The target was a DUF7734 domain-containing protein from an unclassified Pseudanabaena.

Target sequence: MVRGICQRLEEYSIKYPQEVLFVRLEADGHFDEVAIFKGFSSSLMHPTAFDPDMPVIPDDAKILEVDRAKAPYNPKVPEYIERNITWAQFKKKMAKAGIKI

Starting nanobody, numbered sequentially along the chain: QVQLVESGGGLVQPGGSLRLSCAASRSIDDFISSGWYRQAPGKERESVASHNYDGNTYYADSVKGRFTISRDNAKNTVYLQMNSLKPEDTAVYYCTTVDFADIKYSWGQGTQVTVSS

Folding the sequences together gives this model.
Amino acid sequence: MVRGICQRLEEYSIKYPQEVLFVRLEADGHFDEVAIFKGFSSSLMHPTAFDPDMPVIPDDAKILEVDRAKAPYNPKVPEYIERNITWAQFKKKMAKAGIKI
Amino acid sequence: QVQLVESGGGLVQPGGSLRLSCAASRSIDDFISSGWYRQAPGKERESVASHNYDGNTYYADSVKGRFTISRDNAKNTVYLQMNSLKPEDTAVYYCTTVDFADIKYSWGQGTQVTVSS
Repeated sequence: MVRGICQRLEEYSIKYPQEVLFVRLEADGHFDEVAIFKGFSSSLMHPTAFDPDMPVIPDDAKILEVDRAKAPYNPKVPEYIERNITWAQFKKKMAKAGIKI
Repeated sequence: QVQLVESGGGLVQPGGSLRLSCAASRSIDDFISSGWYRQAPGKERESVASHNYDGNTYYADSVKGRFTISRDNAKNTVYLQMNSLKPEDTAVYYCTTVDFADIKYSWGQGTQVTVSS
């Protein structure tokens, strides 16, 4: 079974419920940022159709950076675990956590 | 759970202005994103503007320079100031928020904006 980028990131967030991921990406000619927490993803810039069959992060998106923050993410008192992680580095984290790449 | 109530829509002539309001049932400091999207008849929803946790704002190209998103924390209200309105701005406008606690959207019932001579 082939899993898309969004599903794998959501799987990570289920395994690490103490973290919120902020994923910066390019898709369909524009920039977006997606927050991911406990298996749920929300675009911060482009609220999309509410279709459960359509991932918030398209499978052909170019992932630019991932931030790991302590959950819940409070904008008044942000606590980052690791910032500006490349997609290659984050894929290695997911593989070590047992998430099929 | 947050409740969002939009107001300020209406009928306006081309070139006119409207200010939309979105009253939230709790502190807007709890949102990592606050924004607006619109849906015209027969069209897909499109993002209009957002104000994100890092203080940055985003605007769709079609509204940049004409629309301004803002917030009043004391009133728990998000605004969309719409100037130089055009017939293509006709749509139902929805306020959206993303709560930092659960990273889920909330949205209101929408307010109709009609730009017609």

All structures and binding effects described here came from computation, and none was measured.

The first mutant combined Y53F in CDR2 with A101V in CDR3. Y53 had lain against target F22, L44, Y73 and P75 and hydrogen-bonded to target E33, while A101 only grazed target F37 and P72. Predicted affinity declined sharply from the starting design, which remained the incumbent. No reliable pose emerged, so contacts could not show which substitution was responsible.

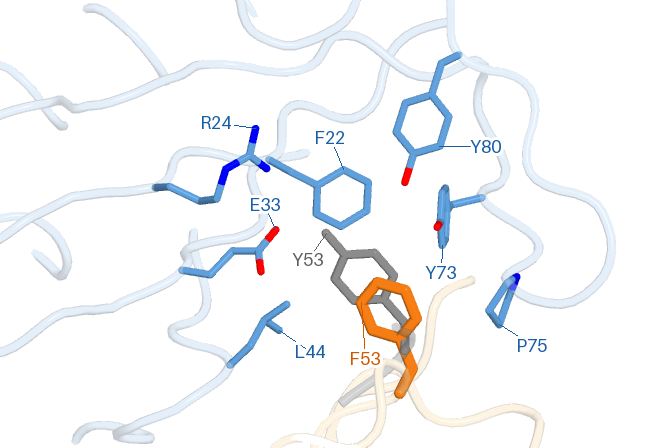
Y53F near target F22, E33, L44 and Y73, with the old side chain gray, the new one orange and target residues blue. In every panel, a dashed line is a polar contact in that particular model; the text goes by what most predictions agree on, which may be fewer bonds.

Next came N52L, Y53W and V98S. All three original residues had touched target L44, with V98 also meeting target S42. This mutant was expected to bind far more weakly than the incumbent. It could not be placed with confidence, and either crowding in CDR2 or the loss of nonpolar surface at position 98 may have contributed.

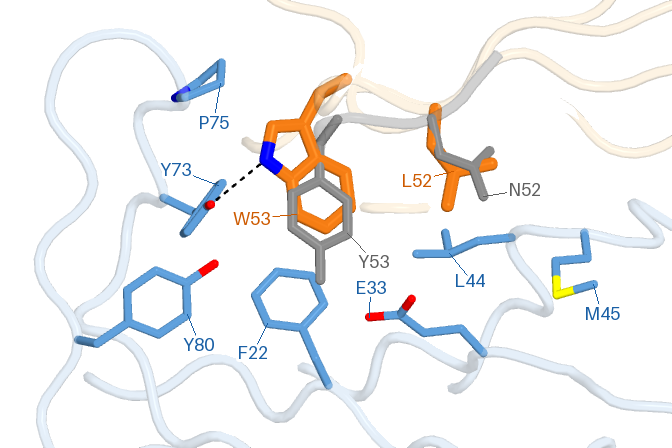
Y53W and N52L among target F22, E33, L44, M45 and Y73.

Y53M and F100L exchanged aromatic rings for nonaromatic side chains. Y53 had supplied the hydrogen bond to target E33, and F100 had covered the target loop from P72 to P75. For binding, the pair was predicted to be highly detrimental. The complex had no dependable pose, and the effects of the substitutions could not be separated.

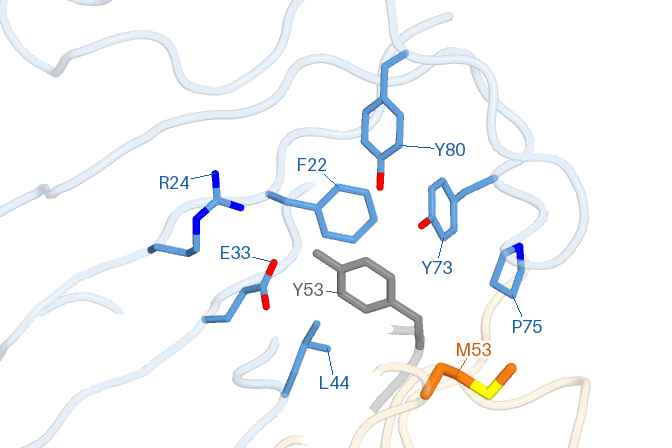
Y53M beside target F22, E33, L44 and Y73.

S33Y in CDR1 was paired with T96S in CDR3. S33 had rested on target L44 and hydrogen-bonded to its backbone, whereas T96 just brushed target P47. We would expect weaker binding than the incumbent's. The pose was uncertain, but a tyrosine may not have fitted where serine sat so close to the target backbone.

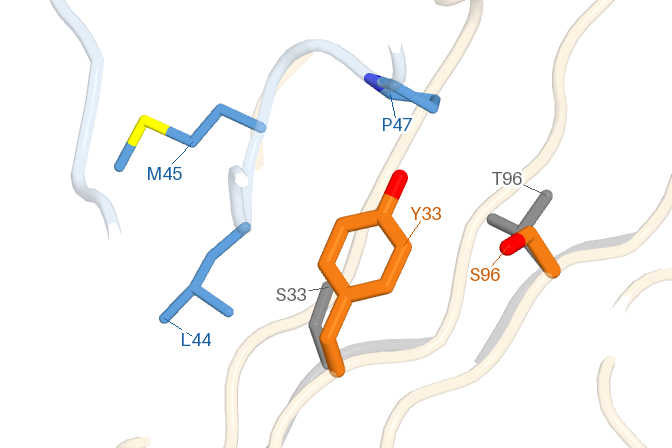
S33Y and T96S laid onto the earlier design's pose, near target L44, M45 and P47.

Y53F was then tried alone, keeping the ring that lay on target F22, L44 and Y73 but removing the hydroxyl bonded to target E33. Modelled binding deteriorated greatly, and no trustworthy pose remained. The hydrogen bond may have been especially important in this background, where binder D54 held a negative charge near that same glutamate.

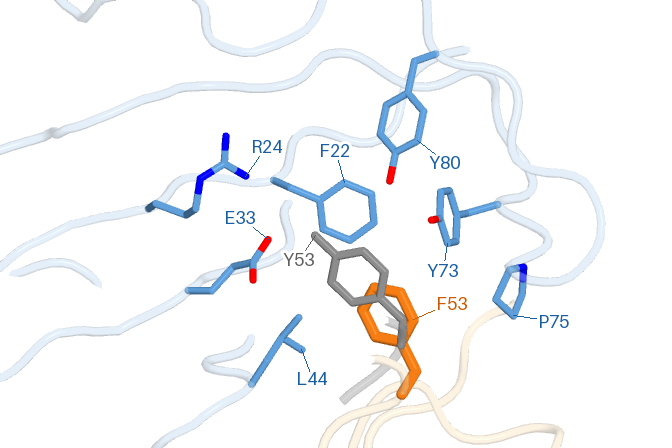
Y53F with target F22, R24, E33, L44 and Y73.

D29S, D54R and F100A changed every CDR at once. D29 had formed a salt bridge with target K76, D54 had sat near the like-charged target E33, and F100 had covered target P72 to P75. Predicted affinity improved greatly, and the mutant became the incumbent with all three substitutions.

R54 formed a salt bridge with target E33 and leaned on target R24, despite the positive charges of target R24 and R83. A100 still met target Y73 and P75, while S29 only skimmed target P75 and K76. The hydrogen bond to the target M45 backbone passed from binder S47 to S50. Turning repulsion into attraction at position 54 probably helped, as may the smaller residue at 100, but neither was isolated.

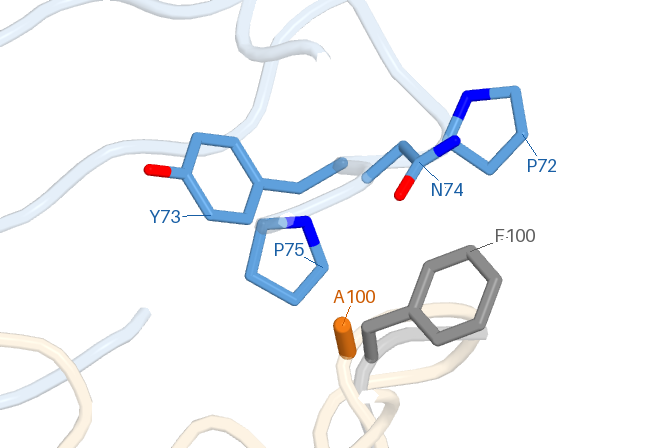
F100A against target P72, Y73, N74 and P75.

I103V shortened a CDR3 residue that touched target V20, A35 and F37 and made a backbone hydrogen bond to target S42. The mutant was predicted to bind more strongly than the incumbent, and it was carried forward. V103 gave up target V20 but kept the rest. Valine may have sat more comfortably against these strands, though the contacts alone did not explain the gain.

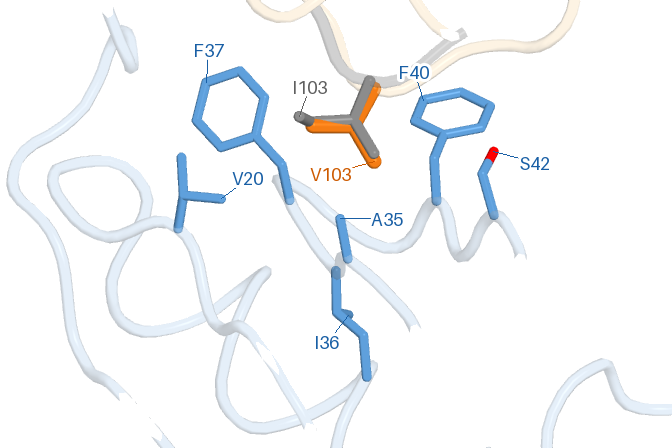
I103V beside target V20, A35, F37 and S42.

Y58L and A100V followed. Y58 had rested on target M45 and H46, and A100 on target Y73 and P75. The combination was computed to be strongly detrimental to binding. L58 kept the same partners, but V100 lost target P75, and binder T96 lost target P47. A branched residue may have fitted the loop poorly, although removing the Y58 ring could also have mattered.

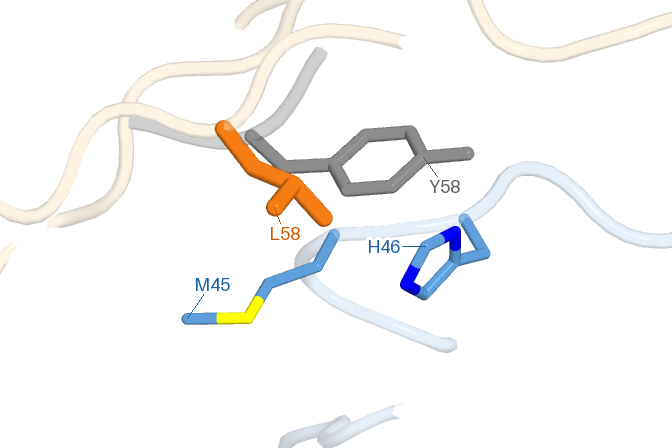
Y58L next to target M45 and H46.

N52S came with K104R. N52 had lightly touched target E33, L44 and M45, and K104 had lain on target F40. We would expect binding to be weaker than the incumbent's. R104 stayed on target F40, and S52 made only faint contacts. Binder Y53 lost target F22 and E33, while R54 gained hydrogen bonds to target Y73 and Y80, suggesting an unfavorable rearrangement of CDR2.

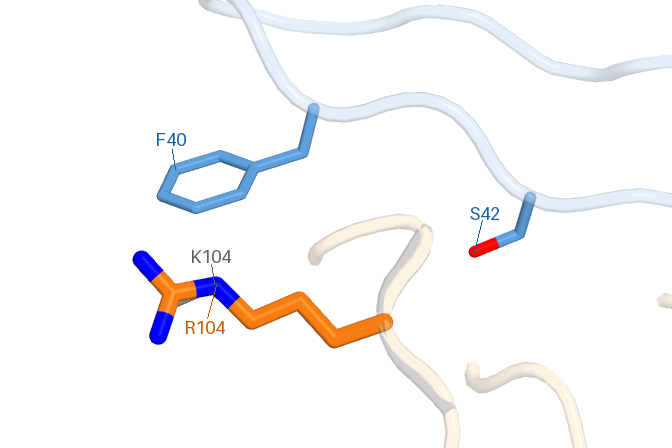
K104R near target F40 and S42.

The next mutant combined R54I with D102H. R54 had paired with target E33 and leaned on target R24, while D102 scarcely reached target F37. Modelled binding deteriorated steeply. I54 made no persistent contact and H102 stayed marginal, making the lost salt bridge the likelier cause.

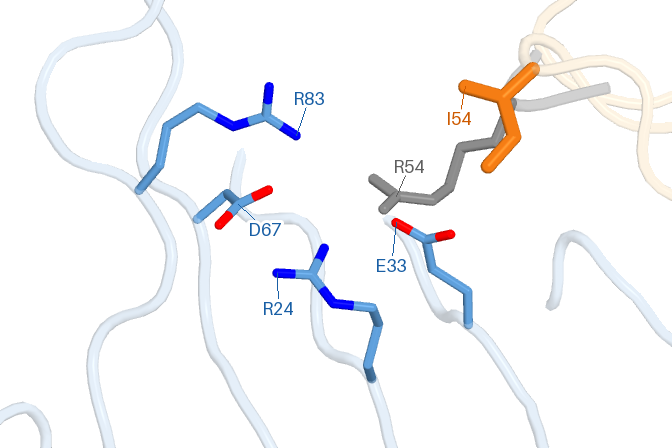
R54I near target R24, E33, D67 and R83.

N56T altered a CDR2 residue with no lasting contact to the target. Predicted affinity held about steady, and the incumbent was kept. T56 merely grazed target M45, so the position was probably too peripheral for this exchange to matter.

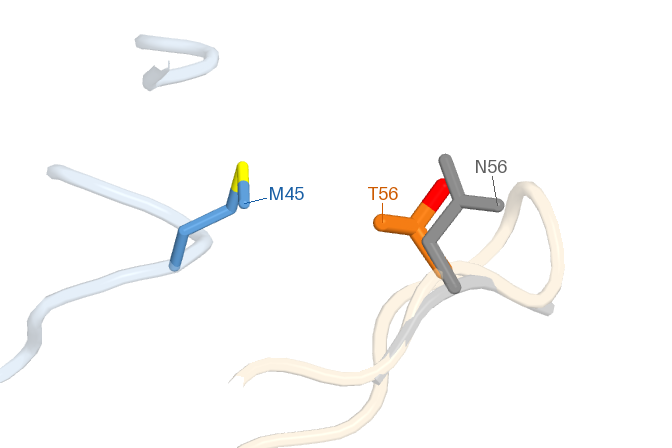
N56T beside target M45.

K104R was next tested by itself, at the position lying on target F40. The mutant was expected to bind on par with the incumbent, and it was not adopted. Arginine kept that contact, binder R45 gained a salt bridge to target D51, and binder N52 settled on target L44. Either long, basic side chain seemed adequate, which pointed to N52S as the likelier liability in the earlier pair.

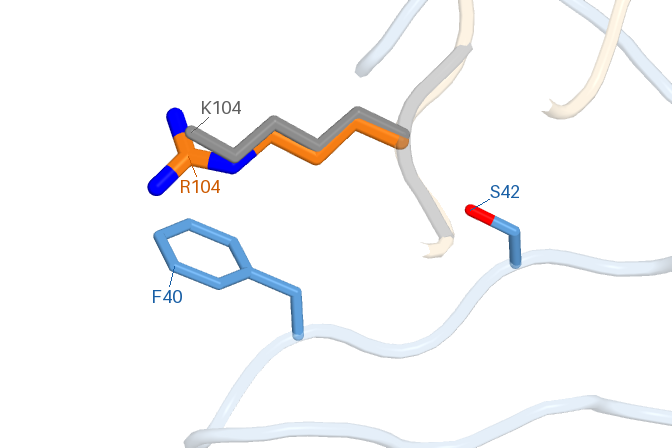
K104R against target F40 and S42.

I32V and V98D changed residues that both touched target L44, with I32 also on target Y73 and V98 on target S42. For binding, the pair was predicted to be severely detrimental. No reliable pose was found. Burying a carboxylate beside leucine was a plausible cause, but the shorter residue at 32 could have shared the blame.

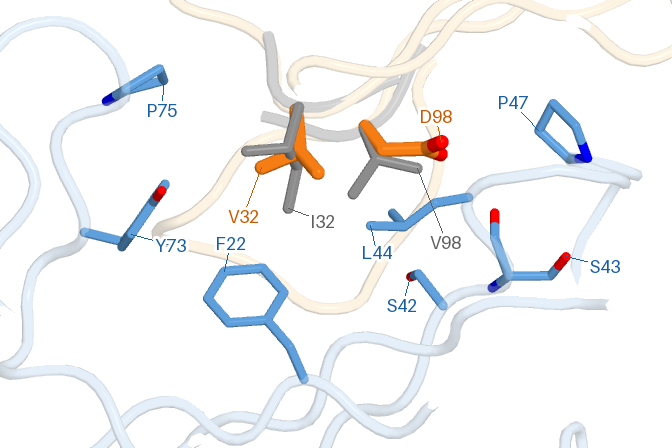
I32V and V98D laid onto the earlier design's pose, near target S42, L44 and Y73.

S50D was combined with R54K. S50 had touched target M45 and P47 and hydrogen-bonded to the M45 backbone, and R54 had paired with target E33. We would expect far weaker binding than the incumbent's. The nanobody adopted a different pose, with D50 bridging to target K38 and touching target F40, and K54 on target F50. The original site may have been unable to accommodate a charge at position 50.

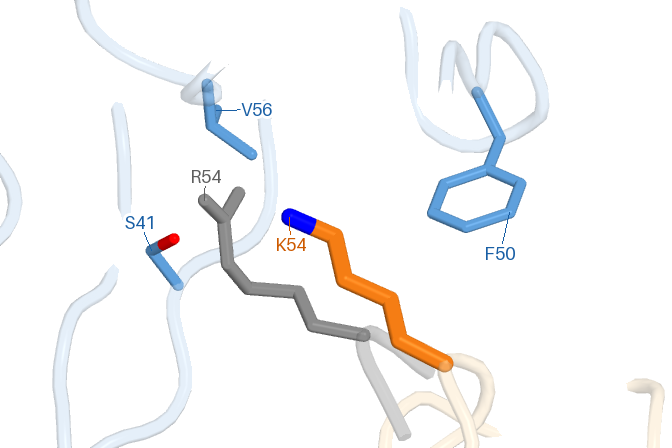
R54K with the old binder laid onto the new pose, near target S41, F50 and V56.

Y53F and K104R were then tried together. Y53 had contacted target F22, L44 and Y73 and hydrogen-bonded to target E33, while K104 lay on target F40. Modelled binding improved, and both substitutions entered the incumbent.

F53 kept the nonpolar contacts and R104 stayed on target F40. Binder R54 now formed salt bridges with target E33 and D67, and binder R45 with target D51. Since K104R alone had been neutral, the gain apparently depended on Y53F, which had been so costly in the starting design. With R54 available to satisfy target E33, the hydroxyl may have become dispensable.

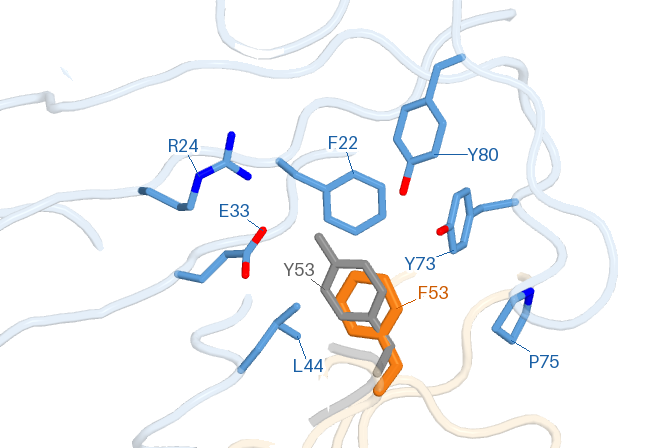
Y53F among target F22, E33, L44 and Y73.

S29K, R54L and R104Y came next. S29 had skimmed target P75 and K76, R54 had bridged to target E33 and D67, and R104 had rested on target F40. Predicted affinity declined markedly. K29 sat near the like-charged target K76, L54 hardly reached target E33, and Y104 touched target F40 and F50. Lost salt bridges and added repulsion probably outweighed the extra aromatic contact.

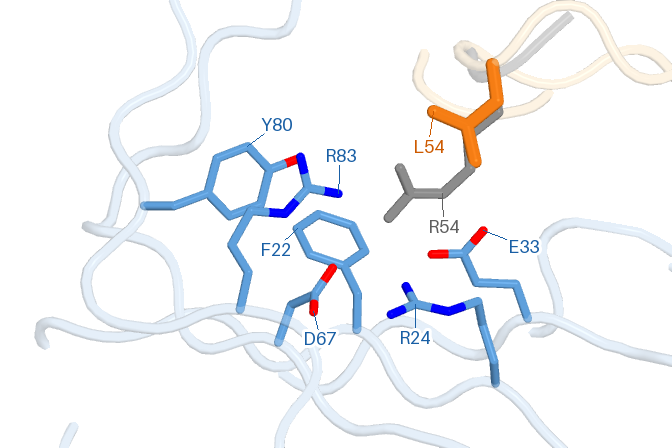
R54L near target R24, E33, D67 and R83.

I32L was paired with R54K. I32 had touched target L44, Y73 and P75, and R54 had engaged target E33 and D67. The mutant was expected to bind about as well as the incumbent, which was retained. L32 traded target P75 for F22, while K54 kept the bridge to target E33 but not D67. The altered packing may have offset that loss.

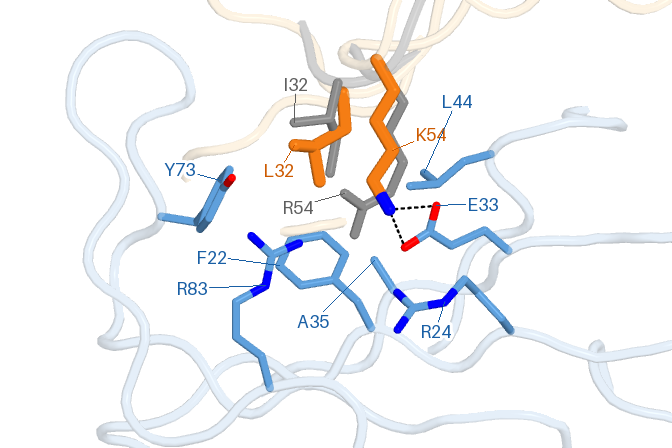
R54K and I32L near target F22, E33, L44 and Y73.

R54K alone replaced the arginine spanning target E33 and D67. It was predicted to be detrimental to binding. K54 again bridged only to target E33, and binder R45 and T96 lost their links to target D51 and T48, respectively. Arginine's broad guanidinium group probably spanned the acidic residues better, and the comparison suggested that I32L had compensated in the previous mutant.

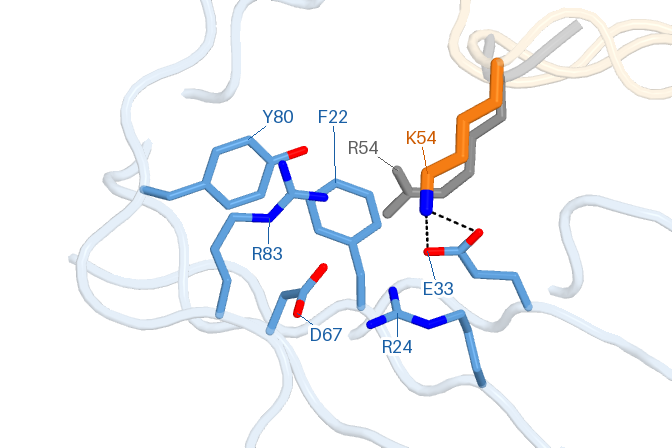
R54K with target R24, E33, D67 and R83.

A100M lengthened the side chain resting on target Y73 and P75. We would expect much weaker binding than the incumbent's. M100 kept only target P75, and binder I32, V103 and Y105 lost target Y73, I36 and A49, respectively. The extra bulk may have pushed the binding loops away from the target.

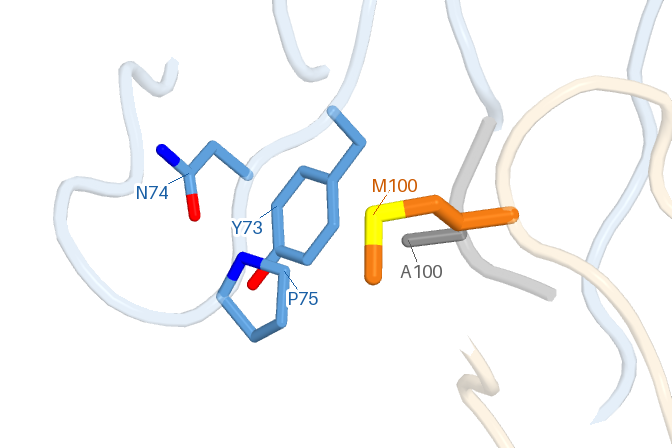
A100M beside target Y73, N74 and P75.

The best design overall carried D29S, Y53F, D54R, F100A, I103V and K104R. It had a confidently modelled interface and was predicted to bind far better than the starting nanobody.

Final sequence: QVQLVESGGGLVQPGGSLRLSCAASRSISDFISSGWYRQAPGKERESVASHNFRGNTYYADSVKGRFTISRDNAKNTVYLQMNSLKPEDTAVYYCTTVDAADVRYSWGQGTQVTVSS

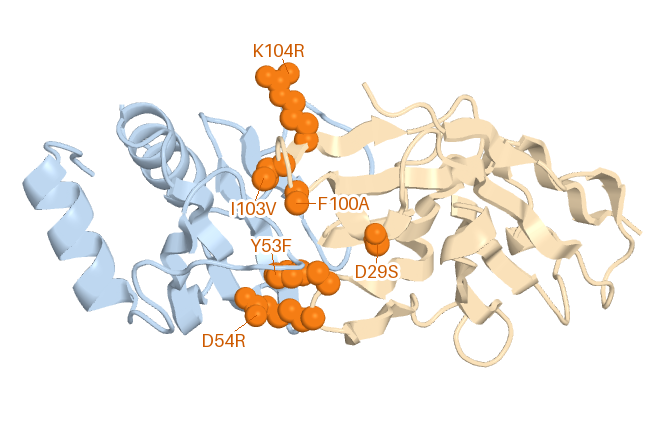
The whole final complex, with the target pale blue, the binder pale orange and side chains that differ from the start as orange spheres.

The predictions favored a nonpolar cluster around target L44, supplied by binder I32, F53 and V98, with small polar S33 and S50 bonding to the target backbone at L44 and M45. At binder position 54 they favored arginine, which reached target E33 and D67, and phenylalanine at 53 was favored only in a background containing that arginine. In CDR3 they favored alanine at 100 against target Y73 and P75, valine at 103 against target A35 to F37, and lysine or arginine at 104 on target F40. Binder Y105, never varied, lay along target S42 and P47 to F50.

They disfavored aliphatic residues at binder position 54 and added bulk at 100. Mutants with acidic residues at 50 or 98, tyrosine at 33 or serine at 52 also fared poorly, although those substitutions were tested only in combination.